The target is a rubrerythrin diiron-binding domain-containing protein from Eubacteriales, and the sequence used here may be just one domain of it.

Target sequence: MPKLTQKDILNNILKRAFDQEVQQKAKYAFLAGTVKDKRLIKIFKVFEHTAQSHIAELQQEMYNLDIK

Starting binder, a nanobody: EVQLVESGGRLVRTGGSLRLSCAASGRTFGIKAMGWFRQAPGKEREVVAAIAWISGGAWHADFVKGRFTISRDNAKNTVYLQMNSLKPEDTAVYYCAAVLDNDGTDDYHIYWGQGTQVTVSS

Here is the predicted structure of the unmutated complex.
Amino acid sequence: MPKLTQKDILNNILKRAFDQEVQQKAKYAFLAGTVKDKRLIKIFKVFEHTAQSHIAELQQEMYNLDIK
Amino acid sequence: EVQLVESGGRLVRTGGSLRLSCAASGRTFGIKAMGWFRQAPGKEREVVAAIAWISGGAWHADFVKGRFTISRDNAKNTVYLQMNSLKPEDTAVYYCAAVLDNDGTDDYHIYWGQGTQVTVSS
């Protein structure tokens, strides 16, 4: 098994966090458009926009660390 | 103004595989997400999977994770659902849906397909 560097470990953690946020955004964008309950619509739109904010932060950090 | 046409539903044996397609036409600008719901007789409609249109980020419900895979082809305005390891409990009408965001104003509009029947036999 090749030995992982600290940069390799950070790369894996950040990429996994980024992928998870992208998945959450897709889920909540779809749900926000498809449910009927007005309170759930509002909640899912908030969750979608929160995920987008996290994506932006992760993208900037990955760029700063020369990841992807 | 958006029309969704599902296809691919049919009878398959337990353990079999099937691929559903859903092609979007009409005013497809502004598609934000597409996805699949299903409804079995006598049961509530349940969300199966969703994909963000621009990024391609995909989400799958826990009860299909590892067995179903959503994907899309942006050039064809088509979303797919690859269904593997099918079980009798997957028998349902599968509906495609598209969510559009008018001008990025969070004014979401939903369009539904007609549904395609998937039947999984013992």

The site lies on the target's helices, taking in most of the stretch from V22 to T34 along with K45, E48 and H49. Numbering runs sequentially along each chain and follows no antibody scheme. All structures and binding outcomes here come from computation, not measurement.

Each round makes one replacement in the parent sequence, meaning the best design so far. The nanobody's three binding loops are called CDR1, CDR2 and CDR3. At the outset, it cannot be placed on the target with confidence.

## Round 1: V to Y at position 99

The binder's V99 sits in CDR3, with no dependable contacts to describe yet. Is tyrosine here harmful or helpful to the complex?

Harmful, by prediction. The variant's placement is also uncertain, so contacts cannot explain the result. Valine stays.

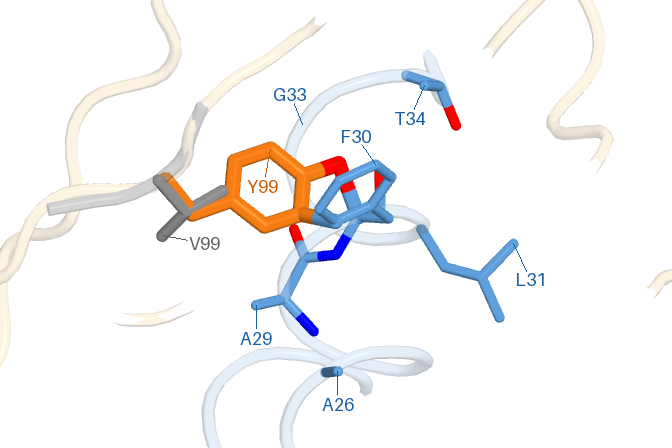
V to Y at position 99, with the old binder laid onto the new pose: old side chain gray, new one orange, and target residues, including F30 and G33, blue. Dashes in these pictures mark polar contacts in a single prediction; the text follows the consensus of the predictions, so the two can differ.

## Round 2: I to T at position 110

I110, further along CDR3, likewise has no reliable contacts. What does threonine here mean for predicted binding?

Improvement, and a large one. The binder now has a well-defined pose, in which T110 rests against the target's G33 and hydrogen-bonds to its backbone. Glycine leaves the helix backbone exposed, and threonine's hydroxyl probably exploits that in a way isoleucine cannot. T110 joins the parent sequence.

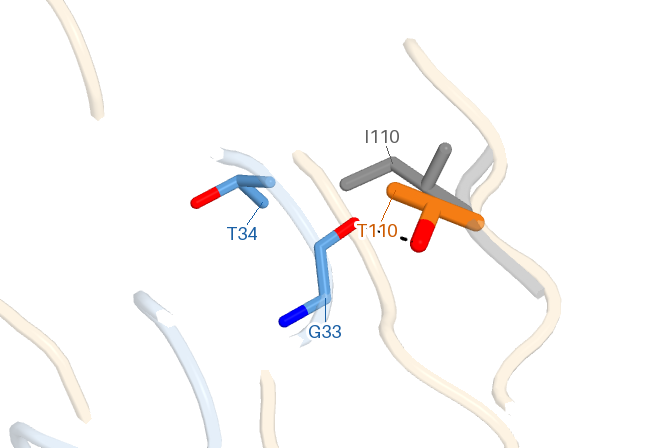
I to T at position 110, beside target residues G33 and T34.

## Round 3: K to I at position 32

K32 in CDR1 lies against the target's A29 and forms a salt bridge with its E48. Is isoleucine an upgrade?

No, a predicted downgrade. I32 only grazes A29 and has no charge to pair with E48. Losing the salt bridge is the likely cost, and lysine stays.

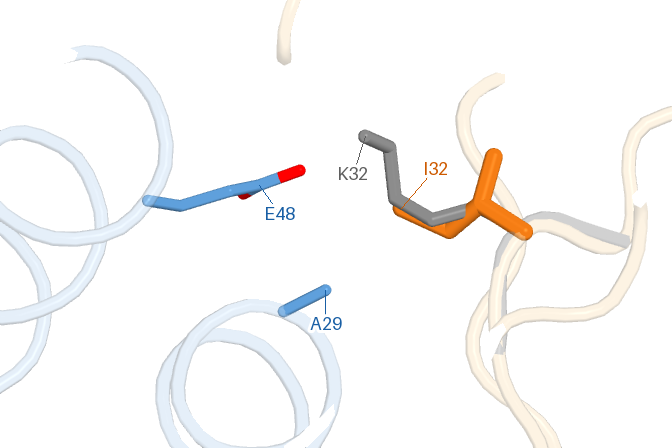
K to I at position 32, with the target's A29 and E48.

## Round 4: A to V at position 33

Next door, the binder's A33 touches the target's A29 and F30. If the parent sequence acquires valine here, which way does binding move?

Upward, the prediction says. V33 meets the same two residues, and its extra methyl groups probably fill the space against this hydrophobic patch better. Although the binder's A52 loses its packing against the target's A26, V33 is carried forward.

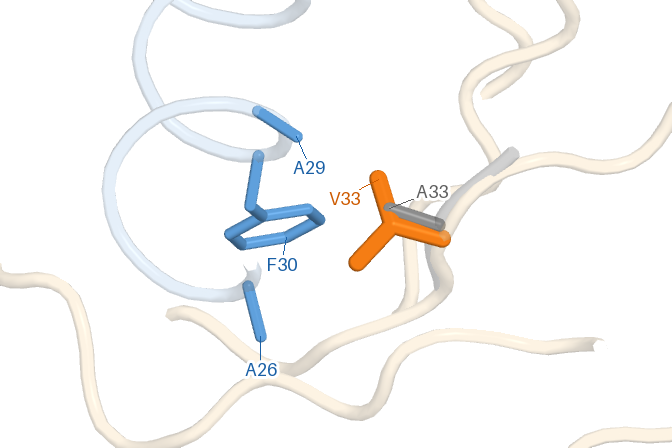
A to V at position 33, near target residues A26, A29 and F30.

## Round 5: G to Y at position 35

G35, at the end of CDR1, just brushes the target's F30. Does tyrosine make the binder less effective?

Yes, it is predicted to be far less effective, and the complex no longer has a reliable arrangement. There is probably too little room beside F30 for another ring. Glycine stays.

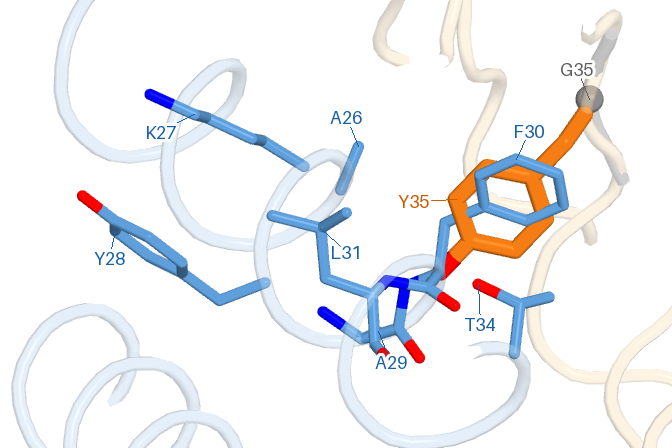
G to Y at position 35, laid onto the earlier design's pose, with target residues including A26, F30 and L31.

## Round 6: A to V at position 50

A50 in CDR2 sits against the target's F30. With valine in its place, does binding go down?

Yes, computed binding falls. V50 keeps F30 and also reaches the target's A26, but the binder's V47 loses contact with the target's L31. The added bulk may gain one contact at the expense of a more useful one, and alanine stays.

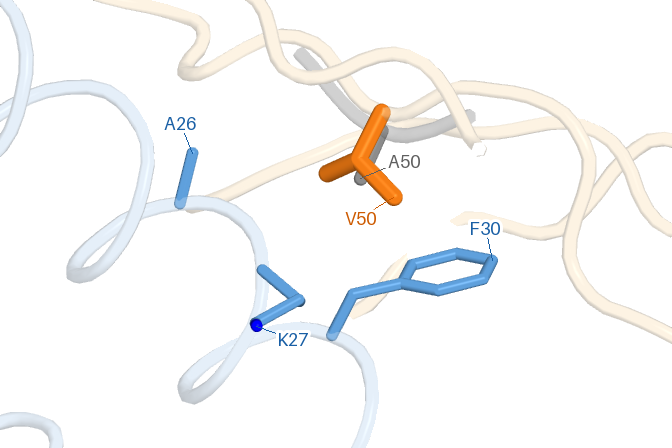
A to V at position 50, with the target's A26, K27 and F30.

## Round 7: V to L at position 33

The binder's V33 nestles against the target's A29 and F30. Does leucine help or harm the complex?

It does great harm in the prediction, leaving no trustworthy pose. Since valine improves on alanine, the space seems to welcome a little bulk but not leucine's longer reach. V33 remains.

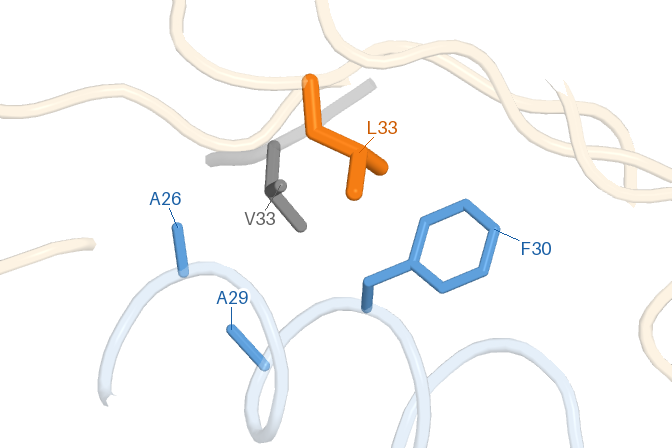
V to L at position 33, beside target residues A26, A29 and F30.

## Round 8: V to Y at position 99, on a new parent

With T110 and V33 in place, the binder's V99 contacts the target's F30 and G33. What verdict describes the predicted effect of tyrosine now?

Decline, and a steep one. The binder's placement becomes uncertain, plausibly because the large ring cannot fit so close to the helix. The parent sequence is unchanged.

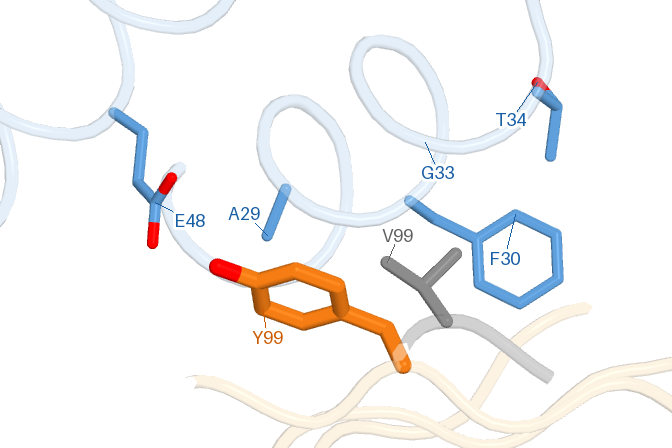
V to Y at position 99, with target residues including F30, G33 and E48.

## Round 9: V to G at position 99

Glycine removes the side chain that V99 lays against the target's F30 and G33. Is that an upgrade?

No, it is computed to be a severe downgrade, with no dependable pose. It probably leaves a gap at the interface and may also make CDR3 floppier. Valine stays.

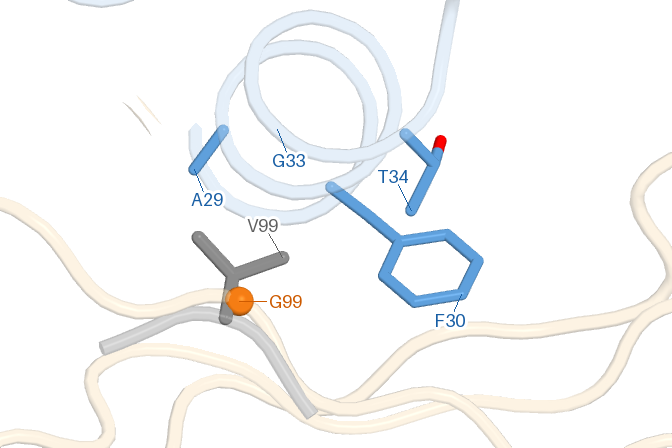
V to G at position 99, laid onto the earlier design's pose, with the target's A29, F30, G33 and T34.

## Round 10: V to S at position 99

Serine puts a small polar group where V99 meets the target's F30 and G33. Which direction would binding take?

Sharply downward, by prediction, and again the binder cannot be placed reliably. Serine likely lacks the hydrophobic bulk that valine supplies, and the parent sequence keeps V99.

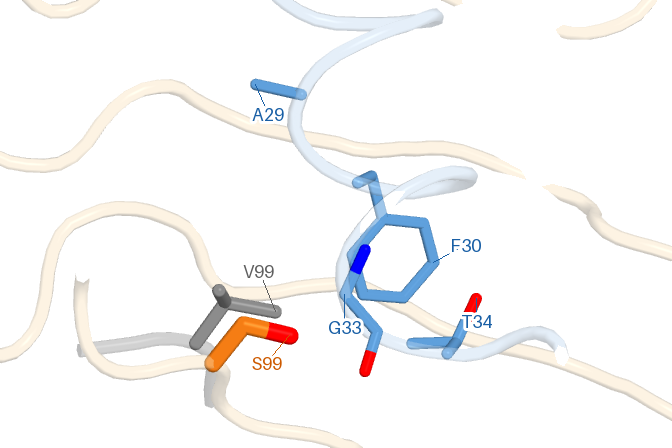
V to S at position 99, near target residues A29, F30, G33 and T34.

## Round 11: A to F at position 97

A97, at the base of CDR3, also touches the target's F30. Does phenylalanine leave the binder less effective?

Yes, expected binding is far weaker, and no convincing pose remains. Two aromatic rings can pack well when there is room, but this one probably competes for the space that F30 occupies. Alanine stays.

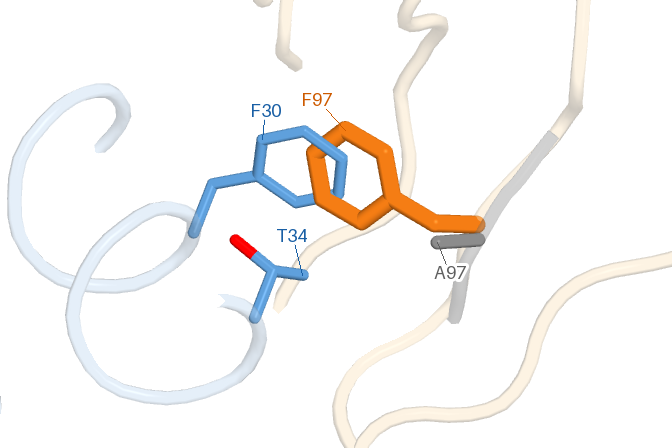
A to F at position 97, laid onto the earlier design's pose, with the target's F30 and T34.

## Round 12: A to M at position 52

A52 in CDR2 makes only glancing contact with the target's A26. Does binding drop with methionine there?

No, it is predicted to rise. M52 lies along the target's K25, A26 and A29, while the binder's K32 gives up its own contact with A29. The long, flexible side chain probably covers nonpolar surface beyond alanine's reach. M52 enters the parent sequence.

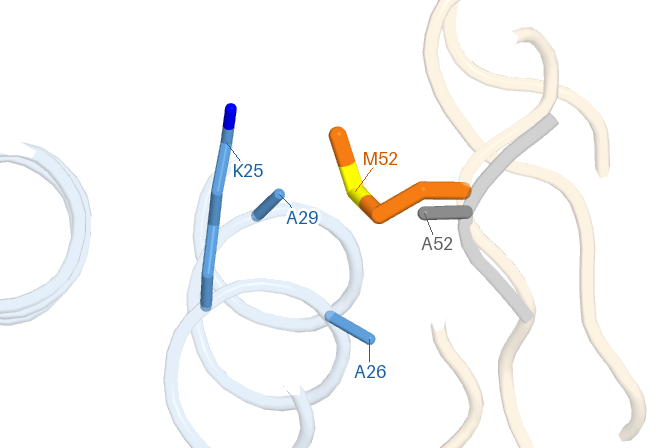
A to M at position 52, with target residues K25, A26 and A29.

## Round 13: A to S at position 97

The binder's A97 still rests against the target's F30. Is serine harmful or helpful?

Neither, as the predicted effect is roughly neutral. S97 keeps the F30 contact, which suggests that small size matters more here than polarity. With no clear gain, the parent sequence retains alanine.

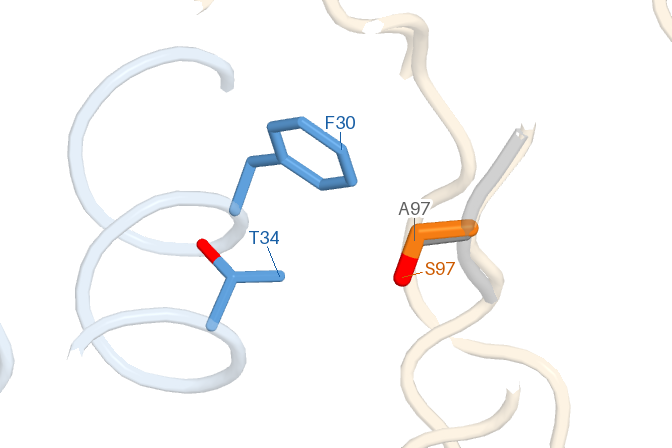
A to S at position 97, beside the target's F30 and T34.

## Round 14: V to T at position 33

Threonine swaps one methyl of V33, which contacts the target's A29 and F30, for a hydroxyl. What is the consequence for computed binding?

None, or close to it. T33 touches both residues, probably because it shares valine's compact shape, branched next to the backbone. Valine stays.

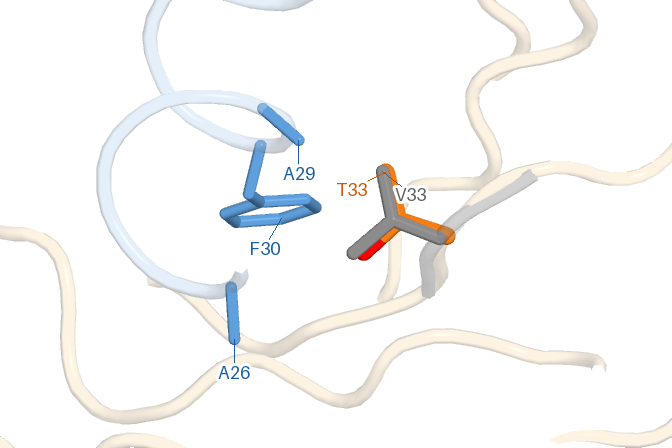
V to T at position 33, with target residues A26, A29 and F30.

## Round 15: V to Q at position 99

In the current parent sequence, V99 sits against the target's G33. Is glutamine an upgrade?

No, a large predicted downgrade. Q99 keeps the G33 contact and even hydrogen-bonds to its backbone. Elsewhere, though, the binder's M52 parts from the target's K25, and the binder's D106 and Y108 lose their hydrogen bonds to the target's H49 and E48, respectively. Fitting the longer side chain seems to disturb more than one new bond can repay. Valine stays.

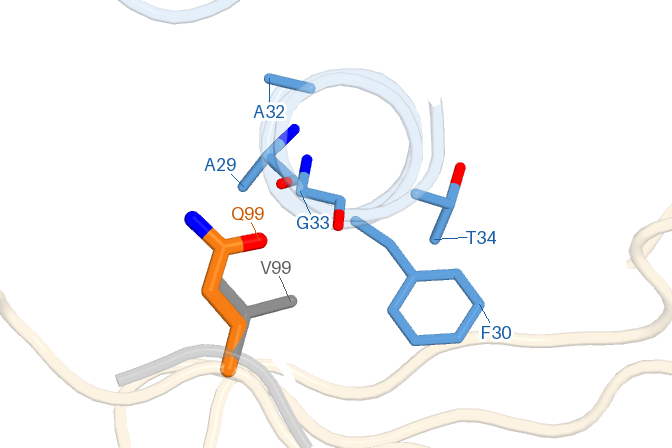
V to Q at position 99, with target residues including F30, A32 and G33.

## Round 16: G to I at position 35

The binder's G35 has only the lightest contact with the target's F30. If it becomes isoleucine, where does binding go?

Far downward, the prediction says. I35 presses against F30 and the pose shifts, bringing the binder's W112 onto F30 too. Meanwhile, the binder's V33 loses the target's A29 and F30, and the binder's F37 loses the target's T34. As with tyrosine, bulk here probably crowds F30 out of its place. Glycine stays.

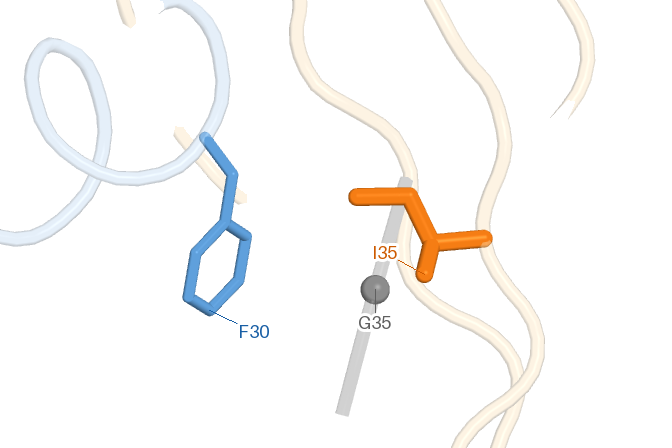
G to I at position 35, beside the target's F30.

## What this target wants

The best design is the one from round 12, combining I to T at position 110, A to V at position 33 and A to M at position 52. It ranks far above the start, and its interface is predicted with confidence.

Final sequence: EVQLVESGGRLVRTGGSLRLSCAASGRTFGIKVMGWFRQAPGKEREVVAAIMWISGGAWHADFVKGRFTISRDNAKNTVYLQMNSLKPEDTAVYYCAAVLDNDGTDDYHTYWGQGTQVTVSS

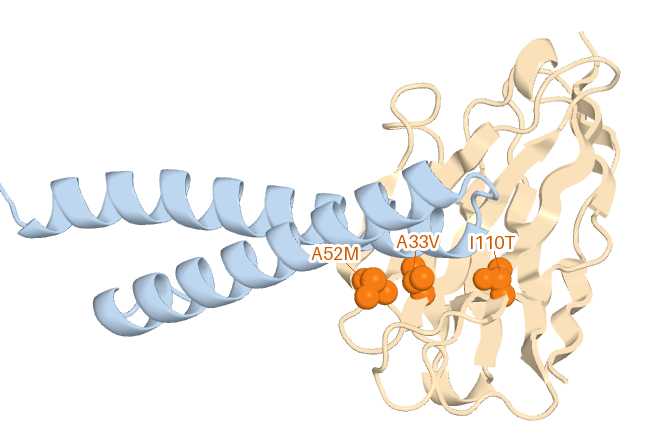
The whole final complex, with the target pale blue, the binder pale orange and side chains that differ from the start as orange spheres.

The predictions favor a close-fitting hydrophobic cradle for the target's F30, built from the binder's V33, A50 and A97 and its framework residues F37 and V47. On either side, the binder's W59 covers the target's Q23 and K27, and the binder's W112 meets the target's T34.

Size appears decisive around that cradle. The predictions favor valine or threonine at binder position 33, glycine at 35, alanine at 50, and alanine or serine at 97. At 99, valine beats every smaller and larger residue tried. Position 52 has room for a long, flexible, nonpolar side chain such as methionine.

Polar contacts complete the modelled interface. Threonine at binder position 110 hydrogen-bonds to the backbone of the target's G33. The binder's K32 and Y108 both engage the target's E48, and the binder's D106 hydrogen-bonds to the target's H49 and, through its own backbone, K45.

The predictions argue against bulky residues at binder positions 35, 97 and 99, leucine at 33, valine at 50, shrinking V99, and trading K32's charge for a hydrophobic side chain. They favor added contacts that leave the fit around the target's F30 and the nearby polar bonds intact.